Nanobody design against a Campylobacterota outer membrane beta-barrel protein

The target is an outer membrane protein from Campylobacterota that contains a beta-barrel domain, and the sequence used may cover just one domain. The binder is a nanobody of 125 residues. All structures and effects described here come from a structural model and are plausible but untested predictions.

Target sequence: MKKRLLSTTAILLLASATLSAEDTQVRVGMTSISGTMNLEDASGYTTPDYDMSGSGFEVSIVGGVDKNEGFDFRPVLTLQSNKTTYNSTVDASDIMLLGEFEFAYNINEYISPFVGFYGGVGSTNIPDWDESGCVTADLGLLVGISGAISEDFGYYGKYTVGSKIYNIADDTIGVRTNPSTIKVGISYTF

Starting nanobody: QVQLVESGGGVVQTGDSLMLSCTVSGHISRASTLGWFRQTPRKQREFVAAILVIVNDPIYGNSVKGRFTVSRDNAKNMVYLRMNSLKPEDTAVYFCAVDDRPGKYDDNEEAYDYWGQGTQVTVSS

Backbone model:
């Protein structure tokens, strides 16, 4: 109960923080993914790393946005949809709900570098393996830059490195990917 | 229970191409490895090629690398060995085998649990 309550509480706190912020920003962006994938069996044997690549899109709600010079702490809630290919032969797709935290410094209203971290859960489908609805977890670090283009519109660029895991074959085989993701997009601040 | 049946063997000339098929009956793990071995009367079985089913990832023995290609057709539950630029030293009985350990490559015949009866390939000089 306490482990599940803590996970649920963390998601609810992130959602609450983003919804209660005075300045709210919406982002829409595209993702470009590269990295590796391997498999692990119950005995602990792992395959070699296979190349992984992919792309997708995301939508985010960002709270605590402050255009004034100085430190700016931004909770982020992201819904992300990706398509990836393992070893140039196996297609997978996922939908992820990510909680993120950006620790930014506003140099001016046009340039705000940031660092942070993210975590989340979602679902992965791999039709070639006849696997669907595989519960997926993702956890990682982020760096990026954001800023205004005009009064209400802005941009963001983000680079993430993560560890993403799910199980297949009735939870007998683990799938681990190590995605490096470039995200770029447009923002609108209310 | 897993059963393997090889086909496509025959007599060909040096430089010819030939494609062997292996039909897999029964259920194997998606993480299984399908392998090809060959045997001459005077030698132990030699590893030819293998493919990890789940990611369609092949490996090859040094004597056949660049000339042979292993592939599979999941819809028909078959694995193929396409042999190009055949030489007299490729003359052997070719066996299909399954290593049902998840996600592991092995060029050692002792790692494979299920074997076919073999198909003869003879390359004339």
């Amino acid at each position: 109960m306490k482990k599940r309550l803590l996970s649920t509480t963390a998601i609810l706190l992130l959602a609450s923080a983003t919804l209660s912020a005075e300045d709210t920003q919406v982002r829409v962006g595209m993702t470009s993914i590269s990295g590796t994938m391997n498999l692990e069996d119950a005995s602990g044997y792992t395959t070699p790393d296979y190349d992984m690549s992919g792309s997708g899109f995301e939508v985010s709600i960002v709270g605590g946005v402050d255009k004034n010079e100085g430190f700016d702490f931004r909770p982020v809630l992201t819904l992300q949809s990706n398509k990836t290919t393992y070893n140039s032969t196996v297609d997978a797709s996922d939908i992820m709900l990510l909680g993120e935290f950006e620790f930014a410094y506003n140099i001016n209203e046009y340039i705000s570098p940031f660092v942070g971290f993210y975590g989340g859960v979602g679902s992965t489908n791999i039709p070639d393996w006849d696997e669907s609805g595989c519960v997926t977890a993702d956890l990682g670090l982020l760096v990026g830059i954001s800023g205004a283009i005009s009064e209400d519109f802005g941009y963001y660029g983000k680079y993430t490195v993560g560890s993403k895991i799910y199980n297949i074959a009735d939870d007998t085989i683990g799938v681990r990917t190590n995605p490096s993701t470039i995200k770029v997009g447009i923002s609108y601040t209310f | 229970q897993v059963q393997l049946v090889e086909s496509g063997g025959g007599v060909v000339q040096t430089g010819d191409s030939l494609m062997l098929s292996c039909t897999v009956s029964g259920h194997i793990s998606r993480a299984s490895t399908l392998g090809w071995f060959r045997q001459t009367p005077r030698k132990q079985r030699e590893f030819v090629a293998a493919i990890l089913v789940i990611v369609n990832d092949p490996i090859y023995g040094n004597s056949v690398k660049g000339r042979f290609t292993v592939s599979r057709d999941n819809a028909k539950n078959m694995v193929y060995l396409r042999m190009n630029s055949l030489k007299p030293e490729d003359t052997a009985v070719y066996f299909c085998a399954v290593d049902d350990r998840p996600g592991k490559y092995d060029d050692n015949e002792e790692a494979y649990d299920y074997w076919g009866q073999g198909t003869q390939v003879t390359v004339s000089s």

The site is made of strands and loops around target residues 39 to 50, 87 to 90 and 168 to 173, plus a partly helical stretch at 128 to 131. Both chains are numbered sequentially, without an antibody numbering scheme. Substitutions always refer to the nanobody. The starting design, which the model cannot place reliably on the target, is the first running best.

The first mutant, P102K+G103P, changes two CDR3 residues that have no established contacts. Predicted affinity stays about the same. The mutant also lacks a reliable placement, so there are no contacts to interpret, and the starting design is kept.

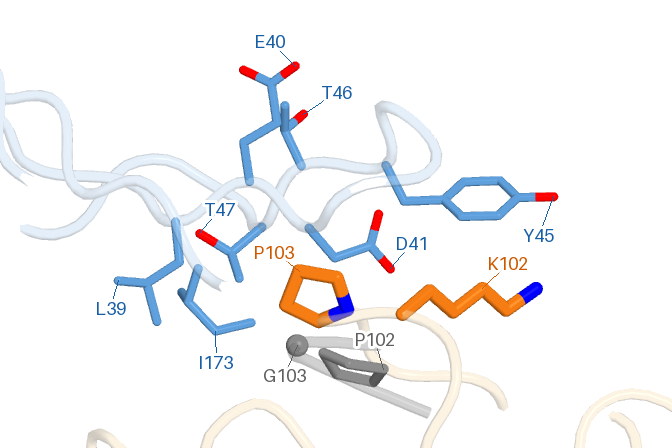
P102K+G103P near target Leu39, Asp41, Tyr45 and Thr47, with old side chains gray, new ones orange and target residues blue, as in every close-up. Only one of the repeated predictions is pictured each time, with dashes for its possible hydrogen bonds; the text goes by what most predictions agree on, which may be fewer bonds.

I54S+V55G replaces two branched hydrophobic residues in CDR2, again with no known contacts. The mutant is predicted to bind worse and is dropped. Its position remains uncertain, though the smaller residues may leave the loop less nonpolar surface to offer.

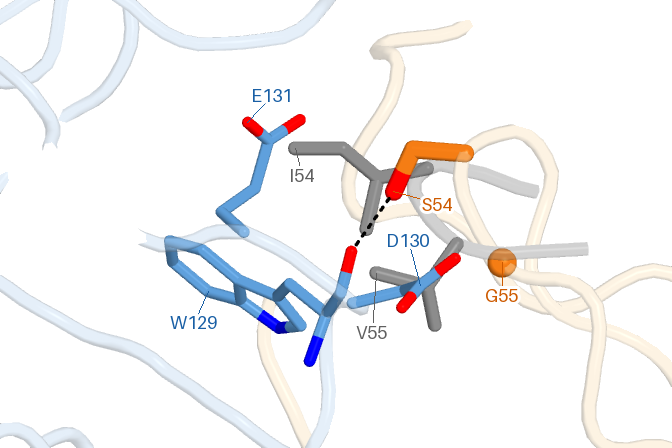
I54S+V55G near target Trp129, Asp130 and Glu131, with the old binder overlaid on the new pose.

S29R+G103L+D106K alters one CDR1 residue and two in CDR3, none with a defined partner so far. Predicted affinity increases, and this mutant becomes the running best. The nanobody now has a credible pose, with its Leu103 resting against target Leu39, Glu40, Asp41, Tyr45 and Thr47. Its Arg29 only grazes target Asp171, and Lys106 makes no lasting contact. Leucine plausibly fills a patch that glycine cannot reach, and the added positive charge may suit this acidic site, but the three effects cannot be separated.

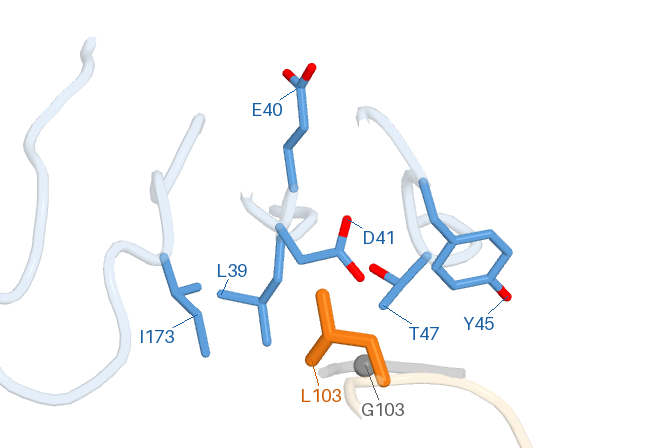
G103L beside target Leu39, Glu40, Asp41, Tyr45, Thr47 and Ile173.

R30F+L103R changes that leucine along with CDR1 Arg30, which lies against target Trp129 and hydrogen bonds to its backbone. The pair is predicted to diminish binding and is not kept. The pose becomes uncertain. Phenylalanine cannot donate the hydrogen bond, and arginine brings a charge to a partly nonpolar patch, so either could be responsible.

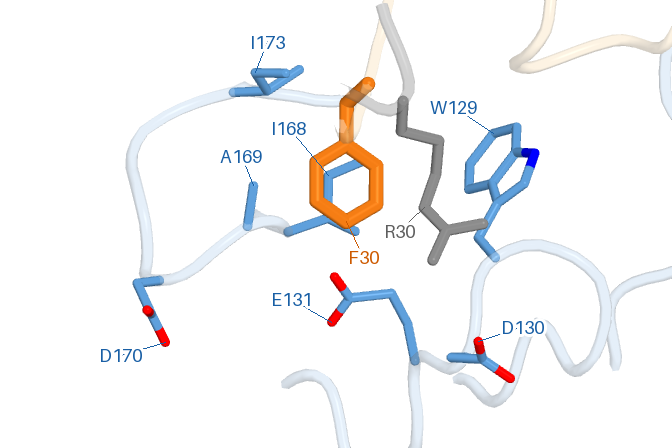
R30F near target Trp129, Asp130, Glu131, Ala169 and Ile173.

R30S+P102D+L103R changes the same two residues and also Pro102, which sits against target Asp41. It is predicted to destabilize the complex greatly, and the running best stands. No dependable pose remains. Besides giving up the leucine, the mutant has a serine probably too short to stand in for Arg30 and an aspartate that may repel target Asp41.

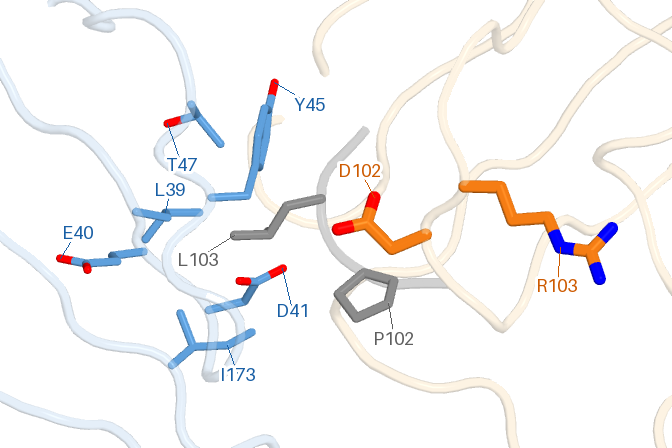
P102D+L103R near target Leu39, Asp41, Tyr45 and Thr47, with the mutant overlaid on the earlier pose.

In P102S+Y105K, the CDR3 proline that touches target Asp41 is replaced, as is a tyrosine with no consistent contact. This mutant is predicted to bind better and takes over as the running best. Ser102 hydrogen bonds to target Asp41, and the backbone of nanobody Leu103 gains a hydrogen bond to the same residue. Lys105 finds no regular partner. Serine may let the loop settle against the aspartate, although the lysine's charge could also contribute.

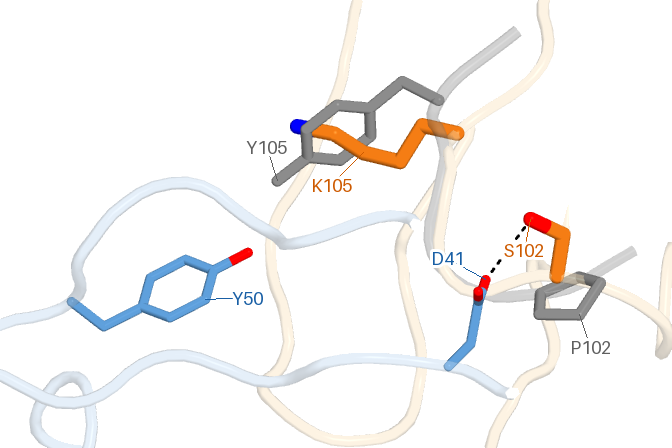
P102S+Y105K with target Asp41 and Tyr50.

L52G+I54T returns to CDR2. Leu52 only brushes target Thr47 and Tyr50, while Ile54 nestles against target Leu39 and Trp129 and hydrogen bonds to the tryptophan through its own backbone. Predicted affinity decreases sharply, so the mutant is discarded. The model can no longer place it with confidence. Threonine likely suits this hydrophobic spot less well, and glycine may loosen the loop.

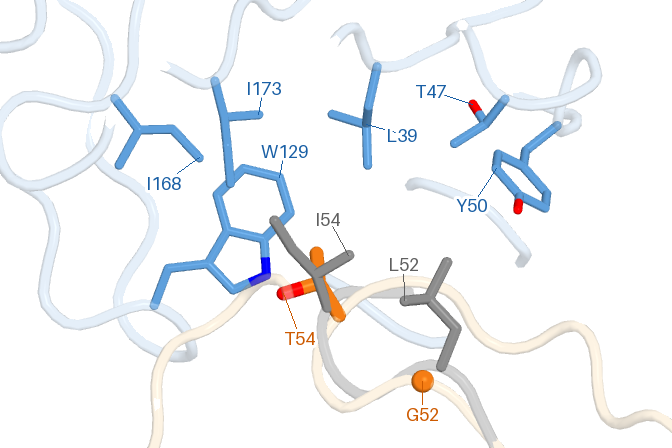
L52G+I54T near target Leu39, Thr47, Tyr50 and Trp129, with the mutant overlaid on the earlier pose.

V53P+D113N changes one residue each in CDR2 and CDR3, neither in regular contact with the target. The combination is predicted to boost binding and becomes the running best. The new residues make no lasting contacts either, so direct interactions do not explain the gain. Proline might hold CDR2 in a useful shape, or losing a negative charge might help near an acidic surface.

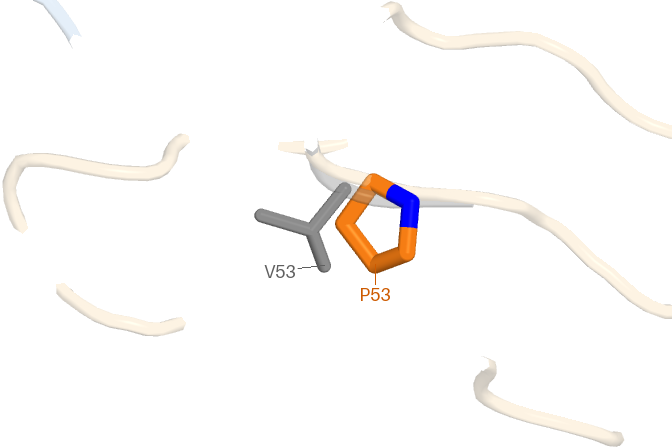
V53P, with no target residue close enough to be drawn.

S102P+N108D alters CDR3 at Ser102, which in the current running best only lightly touches target Asp41, and at Asn108, which has no steady partner. A large decrease in predicted affinity follows, and the mutant is set aside. Pro102 skims target Asp41 and Ile173, and Asp108 makes no lasting contact. Nanobody Leu103 loses its backbone hydrogen bond to Asp41, and both it and nanobody Ala31 lose their packing against Ile173. Proline may shift the loop, though the extra negative charge could share the blame.

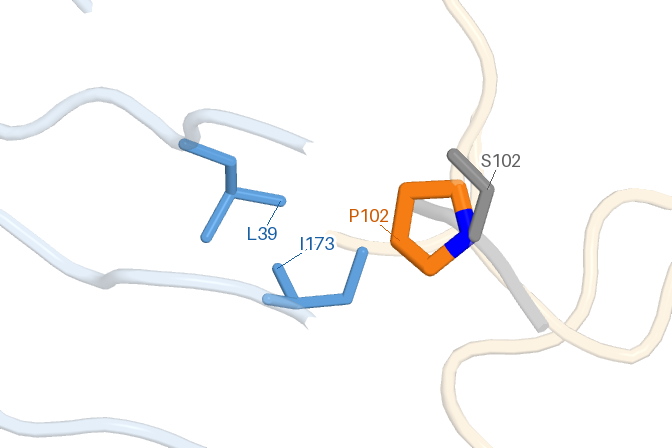
S102P near target Leu39 and Ile173, with the old binder overlaid on the new pose.

R30M+S102N replaces the same serine together with Arg30, which now lies against target Trp129 and Ala169 and still hydrogen bonds to the Trp129 backbone. The mutant is predicted to bind much worse and is not carried forward. It has no reliable pose. Methionine retains a long side chain but cannot donate a hydrogen bond, and asparagine may fit less easily beside target Asp41.

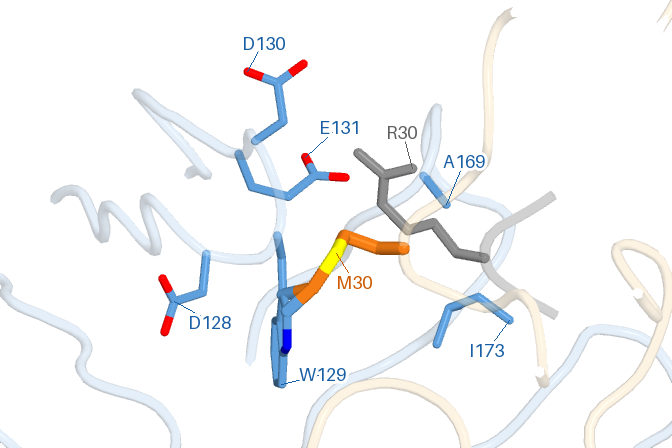
R30M near target Asp128, Trp129, Ala169 and Ile173.

N56G+L103Q involves CDR2 Asn56, which rests on target Thr89, and Leu103, which covers target Leu39, Asp41, Tyr45, Thr47 and Ile173 and holds the backbone hydrogen bond to Asp41. These substitutions are predicted to diminish binding severely, leaving the running best unchanged. The placement becomes doubtful. Glutamine is close to leucine in size but polar, which suggests that bulk alone is not enough, although removing the Asn56 side chain may also matter.

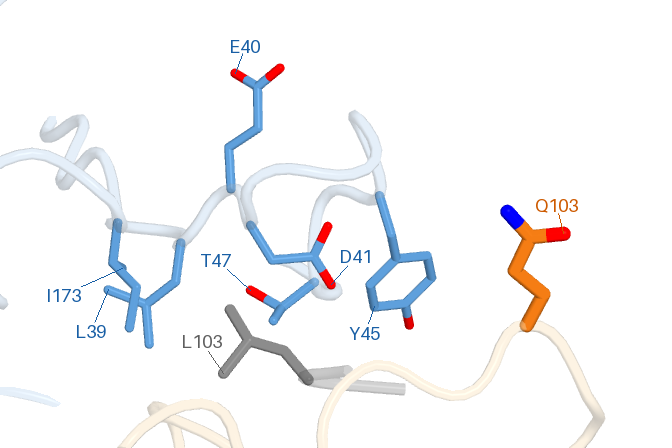
L103Q near target Leu39, Asp41, Tyr45, Thr47 and Ile173, with the mutant overlaid on the earlier pose.

P53V+S102P restores two starting residues, replacing a proline with no regular target contact and the serine at the edge of target Asp41. Predicted affinity decreases steeply, and the reversions are rejected. Neither restored residue holds a contact, and nanobody Leu103 again loses its backbone hydrogen bond to Asp41. That bond is absent from each placed design with Pro102, suggesting that proline restricts the loop unfavorably. The return of Val53 may add to the loss.

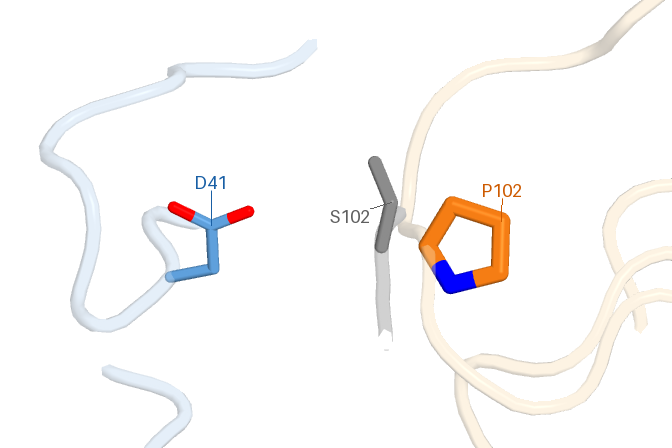
S102P beside target Asp41.

D57G+S102K+K104R changes Ser102 and two other contact residues. CDR2 Asp57 lies against target Tyr50 and hydrogen bonds to it, and CDR3 Lys104 leans on target Tyr45. The mutant is predicted to destabilize the complex strongly and is dropped. No trustworthy pose is found. Glycine cannot reproduce the carboxylate's hydrogen bond, and the larger residues may crowd CDR3, but no single cause stands out.

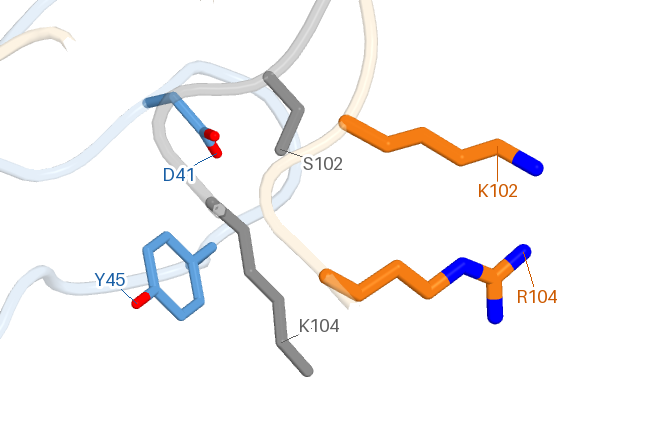
S102K+K104R near target Asp41 and Tyr45, with the mutant overlaid on the earlier pose.

D57Y+L103R replaces the partner of target Tyr50 and the leucine in the patch around target Leu39 and Tyr45. It is predicted to bind far worse, and the running best is retained. The pose is again uncertain. Tyrosine may be too bulky for the aspartate's place, and arginine at 103 shows no sign of helping despite the nearby target Glu40 and Asp41.

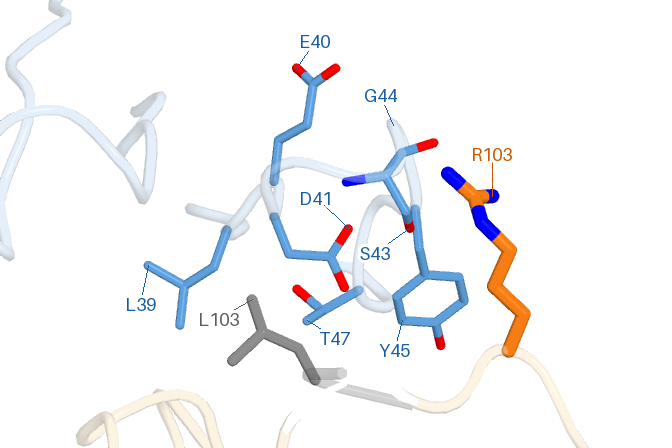
L103R near target Leu39, Glu40, Asp41, Tyr45 and Thr47, with the mutant overlaid on the earlier pose.

I54V+L103D changes two nanobody residues that both touch target Leu39, with Ile54 also meeting target Trp129. Predicted affinity decreases greatly, and the mutant is not kept. The model finds no convincing placement. Aspartate would put a negative charge beside target Glu40 and Asp41, which seems the likelier cause, but the cost of shortening isoleucine to valine is not tested alone.

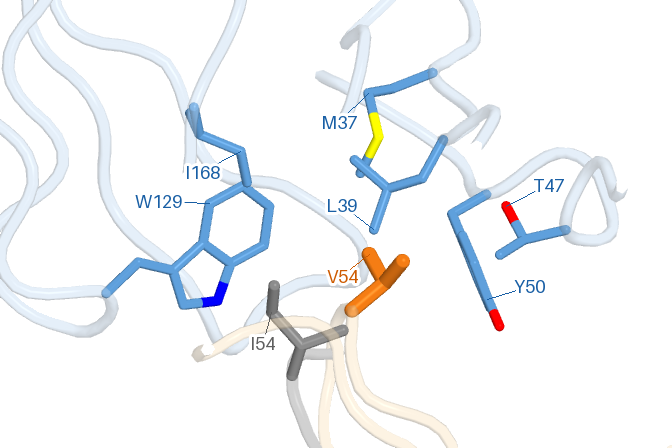
I54V near target Met37, Leu39, Tyr50, Trp129 and Ile168.

The best design overall carries S29R+V53P+P102S+G103L+Y105K+D106K+D113N. It is predicted to bind far better than the starting nanobody, and its interface is modelled with confidence.

Final nanobody: QVQLVESGGGVVQTGDSLMLSCTVSGHIRRASTLGWFRQTPRKQREFVAAILPIVNDPIYGNSVKGRFTVSRDNAKNMVYLRMNSLKPEDTAVYFCAVDDRSLKKKDNEEAYNYWGQGTQVTVSS

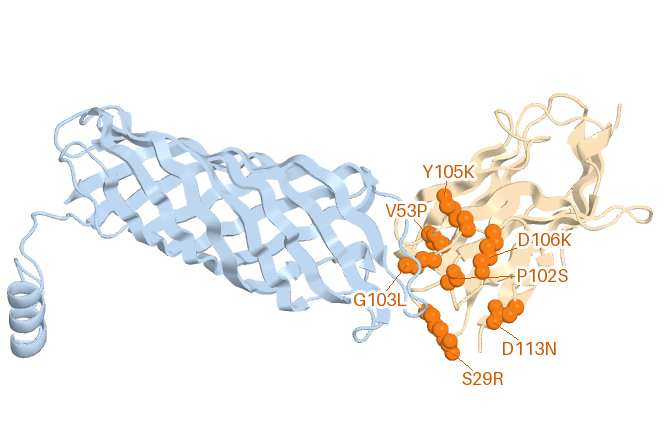
The whole final complex, with the target pale blue, the binder pale orange and side chains that differ from the start as orange spheres.

For this target, the predictions favor two hydrophobic anchors on the nanobody. Leu103 covers target Leu39, Tyr45, Thr47 and Ile173, and Ile54 meets target Leu39 and Trp129. Each also makes a backbone hydrogen bond, to target Asp41 and Trp129 respectively. A small polar serine at 102 appears to help CDR3 sit against Asp41.

Around these, the favored design uses Arg30 to hydrogen bond to the target Trp129 backbone and Asp57 to hydrogen bond to target Tyr50. Nanobody Ala31, Val55, Asn56 and Lys104 pack against target Ile173, Tyr50, Thr89 and Tyr45 respectively, and the Val55 backbone bonds to target Asn87. Framework Arg72, never varied, forms a salt bridge with target Asp128. Pro53 and a more positive overall charge accompany the predicted gains, though neither is isolated.

The predictions argue against polar or charged residues at 103, smaller ones at 54, proline or bulkier residues at 102, glycines in CDR2, and replacing Arg30 or Asp57. Every mutant combines substitutions, so these preferences are inferred from patterns across mutants.